Q: The target is desulfoferrodoxin from Methanomicrobiaceae: MTGMPVLYKCDKCGKVIMITSSGEGKLVCCDQDMRLLEAKTADFKNEKHVPIIEKSAGGIKVTVGSIIHPMTEEHHIEWIAVVDGDKFMAKCLKPGDEPVAEFPISNTNVKAFEYCNIHEFWSNGK

The starting binder is an antibody Fv: VH: EVQLVQSGAEVKKPGSSVKVSCKASGGTADQYTDSWVRQAPGQGLEWMGVIIPSWDETNYAQKFQGRVTITADESTSTAYMELSSLRSEDTAVYYCARVEYSFPTRKRVIYWGQGTLVTVSS VL: NFMLTQPHSVSESPGKTVTISCTRSSGSIRGNKVQWYQQRPGSAPTTVIYDNNKRPSGVPDRFSGSIDSSSNSASLTISGLKTEDEADYYCQSGDKRKPILVFGGGTKLTVL

Computed backbone of the complex, before any changes:
Amino acid sequence: MTGMPVLYKCDKCGKVIMITSSGEGKLVCCDQDMRLLEAKTADFKNEKHVPIIEKSAGGIKVTVGSIIHPMTEEHHIEWIAVVDGDKFMAKCLKPGDEPVAEFPISNTNVKAFEYCNIHEFWSNGK
Amino acid sequence: EVQLVQSGAEVKKPGSSVKVSCKASGGTADQYTDSWVRQAPGQGLEWMGVIIPSWDETNYAQKFQGRVTITADESTSTAYMELSSLRSEDTAVYYCARVEYSFPTRKRVIYWGQGTLVTVSS
Amino acid sequence: NFMLTQPHSVSESPGKTVTISCTRSSGSIRGNKVQWYQQRPGSAPTTVIYDNNKRPSGVPDRFSGSIDSSSNSASLTISGLKTEDEADYYCQSGDKRKPILVFGGGTKLTVL
Repeated sequence: MTGMPVLYKCDKCGKVIMITSSGEGKLVCCDQDMRLLEAKTADFKNEKHVPIIEKSAGGIKVTVGSIIHPMTEEHHIEWIAVVDGDKFMAKCLKPGDEPVAEFPISNTNVKAFEYCNIHEFWSNGK
Repeated sequence: EVQLVQSGAEVKKPGSSVKVSCKASGGTADQYTDSWVRQAPGQGLEWMGVIIPSWDETNYAQKFQGRVTITADESTSTAYMELSSLRSEDTAVYYCARVEYSFPTRKRVIYWGQGTLVTVSS
Repeated sequence: NFMLTQPHSVSESPGKTVTISCTRSSGSIRGNKVQWYQQRPGSAPTTVIYDNNKRPSGVPDRFSGSIDSSSNSASLTISGLKTEDEADYYCQSGDKRKPILVFGGGTKLTVL
């Protein structure tokens, strides 16, 4: 698995899946086609979802977003991920965590992603 | 420790509006939410809506959509709930409830205000 | 949306143990954390359990909470019942996919 994560969502039950190995078949859940998620790369008005990458002592630190995202039961980031060449790394988050992840990689020019329980899939667009 | 103090009881005529305040003191949380919950005489607790003040984000129960407006003023640590087009069945005690979140402990603390009686009568 | 169903009333003698159930009508109770509130007559609610099984500071350890995924329910258990425990008890949960909260119908606990 390289490059951008390929995600599909069921609009009936909310299940999200990631394709780790490509295939030709059709994805169906709850008797309907699953929807391909497009990563959003531009913040809406006051909502700051685009992941921000900074150098840290142990590698890189990814924060969501330029105004810290809520981490309440009602509205929170479920995970943050990065892709660096052949490596895919993710941190799962729960309400009450900071919307932050650190990864042990030296390259700050990587693709970063996050998933929000309300506003879905986002990327830094790299 | 947070203390939530609500505005006093009100008597309103049908068709009018009421705005209840909830002032917090003593909070040091990293993030918080303020919910509004009402209780009609002899009945249970009914969630009306919530605000996340850091993003000025509101969510309302479908039953109250279009009649309720929840706002917050972070400079005074005060939340407000306004209910319009009042009817007799809106007679209830209105509570604010705050959930505080502290990083990195994942500690959640839930506080309740003392309640505000709103009576709607002709 | 979903509902949380509680028994209307329960009663038990001082010193005994009571369990109050809270059954979720749709979606899984696992992953949708349950709170429990106590309300004495004429008073505001207070929190006795949050996040399924955690007690706020000052709540006695005779109050405990649990969940059961097979019955899709939560339970509040009060051991060593005291007359001051006589109150209404409400469960509350949410939906991690939607920013909503739902209360159970409430249970009146009588200590006889």

How does it sit?

A: Every structure and change in binding described here is computed, not measured. H: and L: mark the binder's heavy and light chains, each numbered sequentially; target residues have no prefix.

In CDR-H2, H:W55 lies against E47–H49, H69, P70 and H75. CDR-H3 sets two aromatic rings on the target's loops and pairs arginines with E73 and D97. CDR-L3 reaches C13, G14, N117 and I118.

Q: Suppose H:E57→D + H:Y101→F were introduced. What would happen to binding?

A: It would probably weaken greatly relative to the parent sequence, meaning the best design so far. H:E57 hydrogen-bonds to H75, and H:Y101 to the E73 backbone. Aspartate is shorter and phenylalanine lacks the hydroxyl, so both bonds may suffer, though the variant cannot be placed reliably.

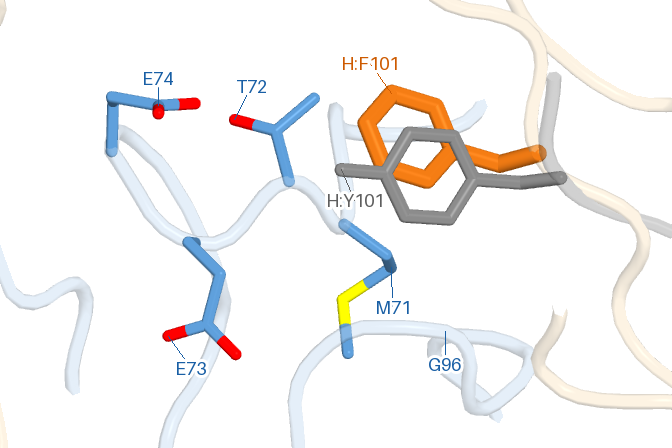
H:Y101→F near T72 and E73, with the old side chain gray, the new one orange and target residues blue. Here and below, any dashes link polar atoms that lie close in one sampled model; the discussion ignores those that don't recur across predictions.

Q: Assume H:T33→R + H:R108→H. Is binding predicted to drop?

A: Yes, steeply, leaving no dependable pose. Arginine may crowd T72, where H:T33 rests, while mostly neutral histidine would give up the H:R108 salt bridge to E73.

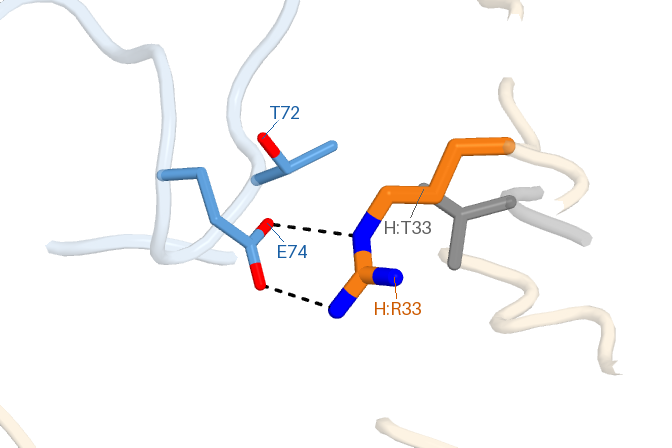
H:T33→R beside target T72 and E74.

Q: Can H:E57→S + H:F103→Y out-bind the parent sequence?

A: No, it is predicted to fall far short, and its placement is uncertain. Serine probably cannot reach H75, and tyrosine adds a hydroxyl where H:F103 nestles against M71 and G96–E98.

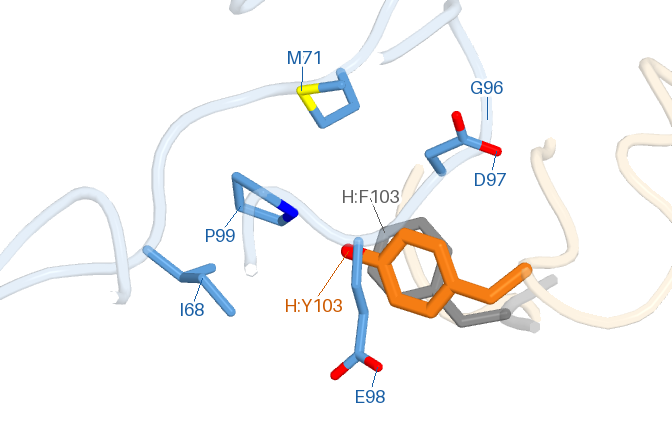
H:F103→Y with target M71 and G96–P99.

Q: What would H:R106→E + L:R97→V do?

A: Binding would probably weaken. No clear pose emerges, but glutamate would face its own charge where H:R106 pairs with D97. Valine's side chain also cannot replace the hydrogen bond from L:R97 to the C13 backbone.

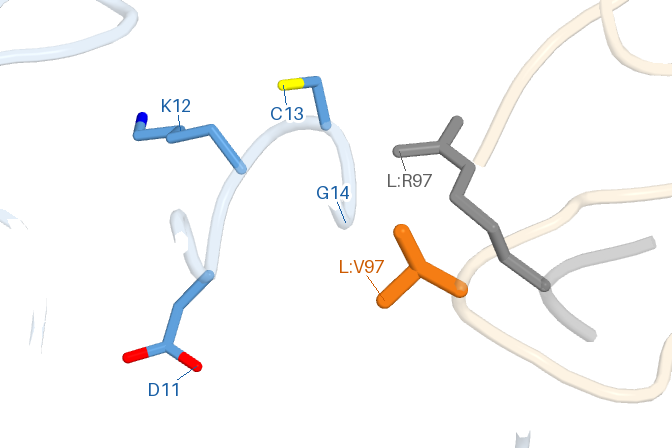
L:R97→V alongside target D11–G14.

Q: With H:T33→I + H:F103→R, is a drop expected?

A: Yes, a large one, with the geometry unresolved. Isoleucine adds bulk beside T72, and flexible, charged arginine may be a poor stand-in for the ring against M71, despite the acids nearby.

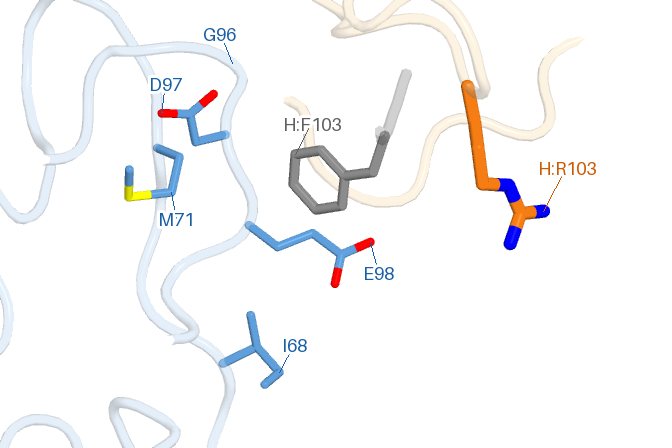
H:F103→R near target M71, D97 and E98.

Q: Could H:W55→I + H:F103→K beat the parent sequence?

A: No, predicted binding is far weaker. Both substitutions remove broad aromatic surfaces, one over P70 and H75, the other against M71 and G96, which may explain why no convincing complex forms in the prediction.

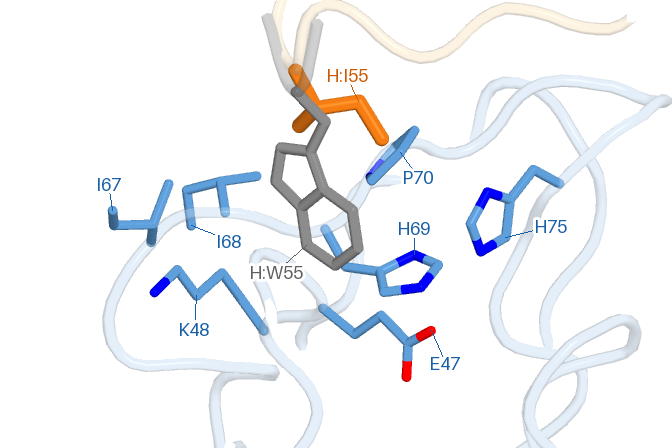
H:W55→I among target K48, H69, P70 and H75.

Q: Suppose the binder carried H:S102→L + H:R108→H. What then?

A: Probably little change, so the parent sequence stays. Either residue at H:102 only grazes G96. Histidine loses the E73 salt bridge, suggesting that this bridge is dispensable here and that H:T33→R was the likelier problem in the earlier pairing.

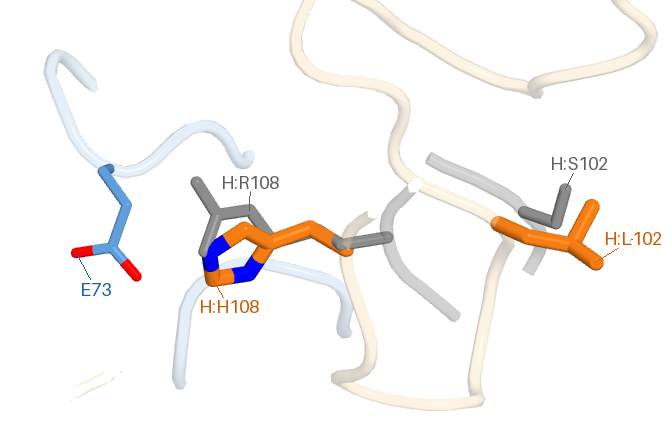
H:S102→L + H:R108→H with target E73.

Q: Assume H:E57→Y + H:Y101→T. Does predicted binding fall?

A: Yes, sharply, and no trustworthy pose remains. Tyrosine may be too bulky beside H75, while threonine is probably too short to cover T72 and reach the E73 backbone.

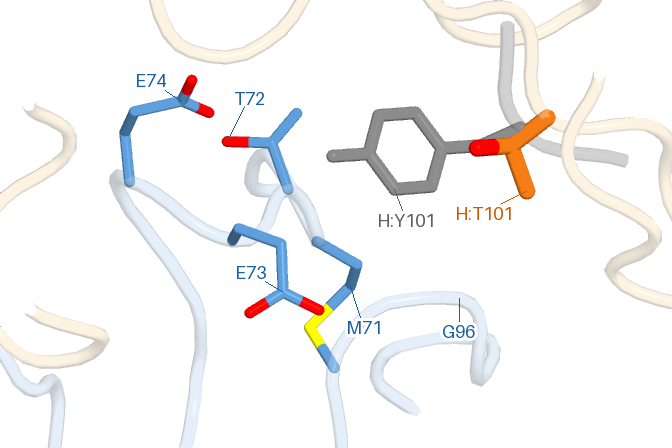
H:Y101→T laid onto the parent sequence's pose, near target T72 and E73.

Q: Can H:Y101→Q + H:R108→Y bind more tightly?

A: No, it is expected to bind much less well. The new contacts are uncertain, but the variant gives up both the ring on T72 and a positive charge beside E73.

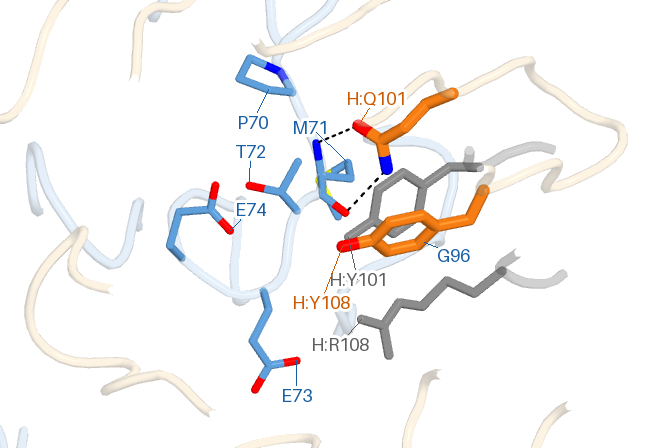
H:Y101→Q + H:R108→Y around target T72, E73 and E74.

Q: What would follow from H:E57→D + L:L101→I?

A: Likely a large loss, without a settled pose. L:L101 merely brushes E74, so suspicion falls on shortening the glutamate that reaches H75. Every variant replacing H:E57 fares badly, though none changes it alone.

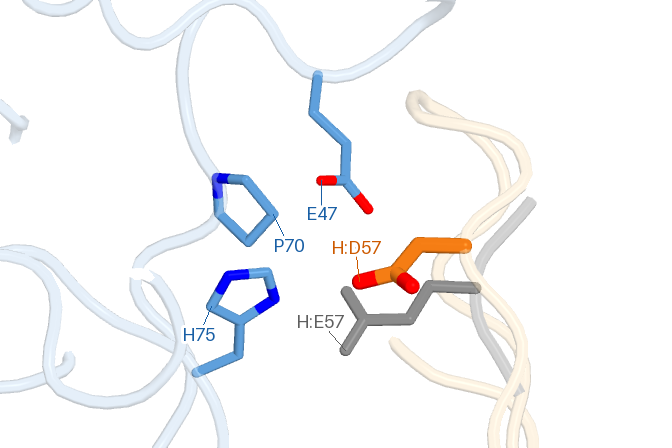
H:E57→D near target E47, P70 and H75.

Q: Is H:R106→K + L:K33→R predicted to lower binding?

A: No, to raise it, and this becomes the parent sequence. Lysine keeps the D97 salt bridge without arginine's close approach to K94, plausibly easing repulsion. L:R33 skims P95 as well as E73. Elsewhere, H:V50 gains contact with E74, and H:R108 loses its packing against E73. Either substitution could be responsible.

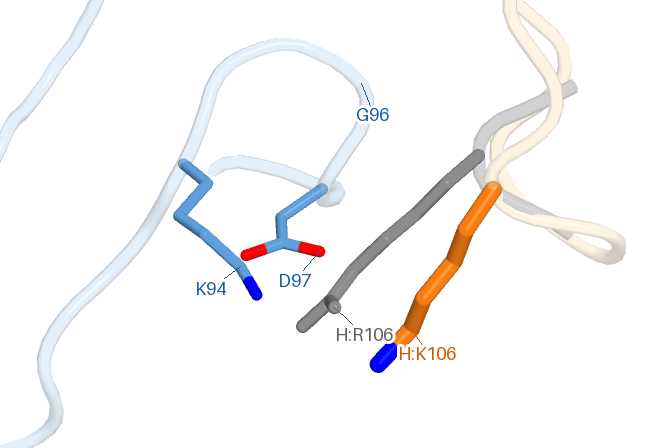
H:R106→K with target K94 and D97.

Q: Can H:W55→S + L:K96→S out-bind that new parent sequence?

A: No, it falls short in the prediction. Serine retains only glancing contact with P70 and H75, losing tryptophan's broad packing and its bond to the I68 backbone. The L:K96 backbone bond to N117 also goes, and H:I52 slips off P70.

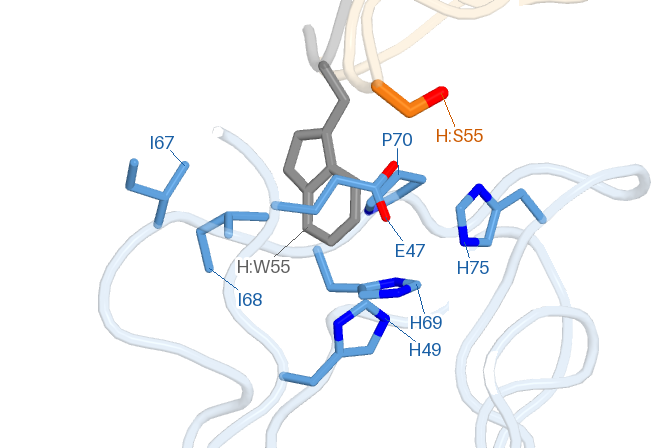
H:W55→S beside target I68, P70 and H75.

Q: Suppose H:R108→K + L:G31→D were introduced. How would binding respond?

A: It would likely improve, and both substitutions carry forward. Lysine preserves the E73 salt bridge, while neither residue at L:31 makes lasting target contact. L:R97 gains a bond to the D11 backbone and L:L101 settles against E74, though L:K96 loses its N117 bond. These shifts do not clearly explain the gain.

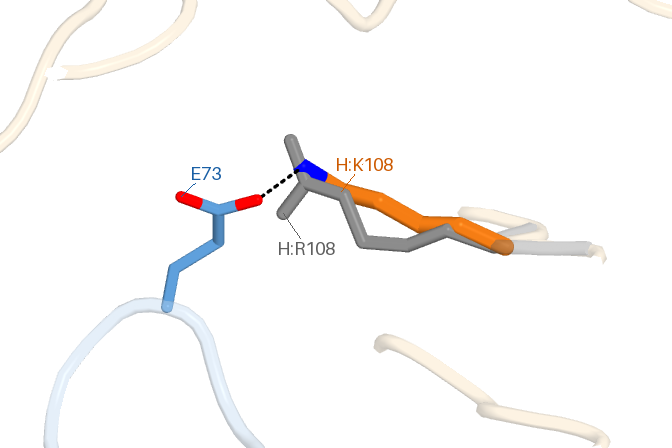
H:R108→K beside target E73.

Q: Assume H:Y101→I + H:K106→R. Is binding expected to decline?

A: Yes, greatly. Isoleucine still meets T72 and G96 but loses P95 and the E73 backbone bond. Arginine keeps the D97 bridge while again bringing positive charge near K94. L:R97 also loses its D11 bond.

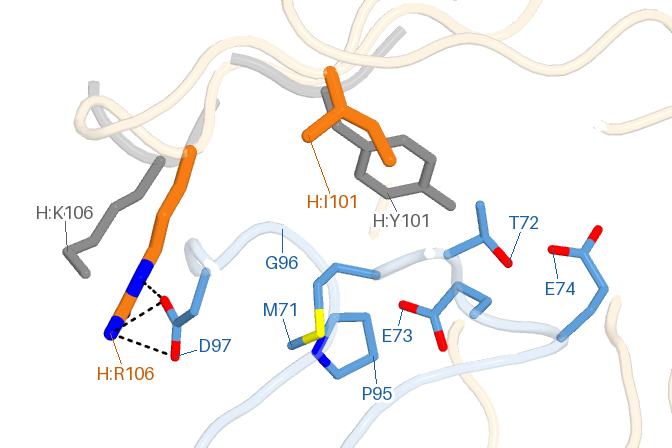
H:Y101→I + H:K106→R with target T72, E73, G96 and D97.

Q: Can H:V50→Y + H:F103→Y outdo the parent sequence?

A: No, modelled binding weakens. H:Y50 keeps valine's contact with E74, but H:Y103 loses M71 and P99, perhaps shifting to accommodate its hydroxyl. H:T33 leaves T72 and L:R33 leaves P95, although the L:K96 bond to N117 returns.

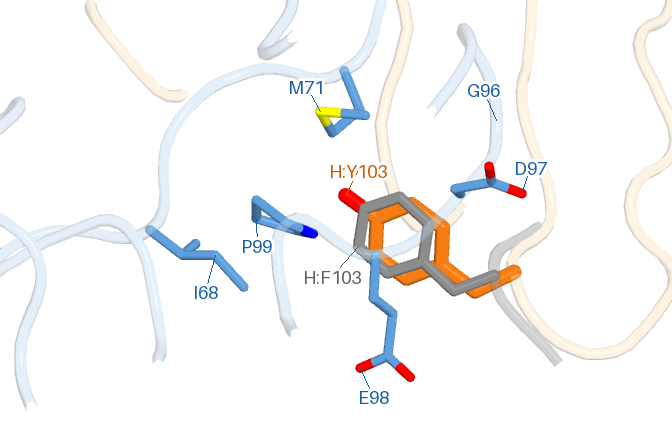
H:F103→Y among target M71, G96 and P99.

Q: What would happen with L:G94→H + L:R97→N?

A: Binding would likely improve, and both are kept. Where glycine has no stable contact, histidine lies against E73 and E74 and hydrogen-bonds to E74. L:N97 bonds to the N117 backbone, replacing arginine's contacts with D11, K12 and G14, and L:K96 regains its N117 bond. Filling unused space may help, but the two effects cannot be separated.

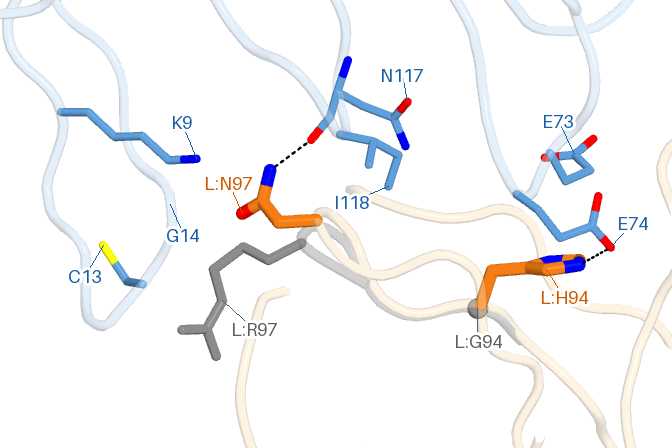
L:G94→H + L:R97→N with target G14, E73, E74 and N117.

Q: Which design is best overall?

A: The one combining H:R106→K + H:R108→K + L:G31→D + L:K33→R + L:G94→H + L:R97→N: VH: EVQLVQSGAEVKKPGSSVKVSCKASGGTADQYTDSWVRQAPGQGLEWMGVIIPSWDETNYAQKFQGRVTITADESTSTAYMELSSLRSEDTAVYYCARVEYSFPTKKKVIYWGQGTLVTVSS VL: NFMLTQPHSVSESPGKTVTISCTRSSGSIRDNRVQWYQQRPGSAPTTVIYDNNKRPSGVPDRFSGSIDSSSNSASLTISGLKTEDEADYYCQSHDKNKPILVFGGGTKLTVL

It is predicted to bind far better than the start, with a confidently modelled interface.

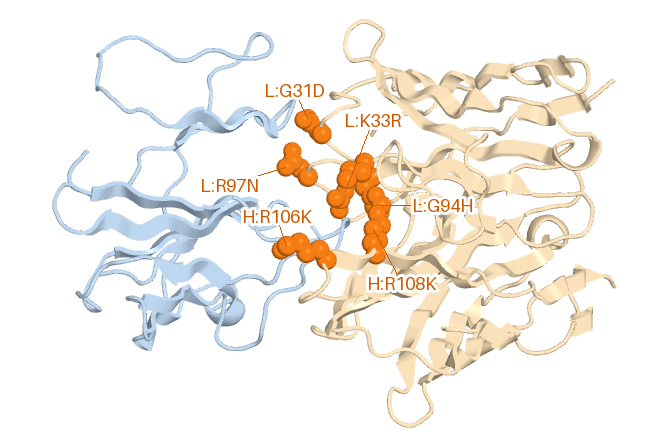
The whole complex, with the target pale blue, the binder pale orange and substituted side chains as orange spheres.

Q: What does this target want from a binder?

A: The predictions favor aromatic cover for its loops: tryptophan at H:55 over P70 and H75, tyrosine at H:101 on T72 and bonded to the E73 backbone, and phenylalanine at H:103 against M71 and G96–P99. Glutamate at H:57 supplies the reach to H75.

Around these, they favor positive partners for the target's acids, with H:K106 at D97 and both H:K108 and L:R33 at E73, plus hydrogen bonds from L:H94 to E74 and L:N97 to the N117 backbone.

They disfavor replacing those three aromatics or H:E57, enlarging H:T33, and putting an acid opposite D97. Because the substitutions come in pairs, each single-position preference remains an inference.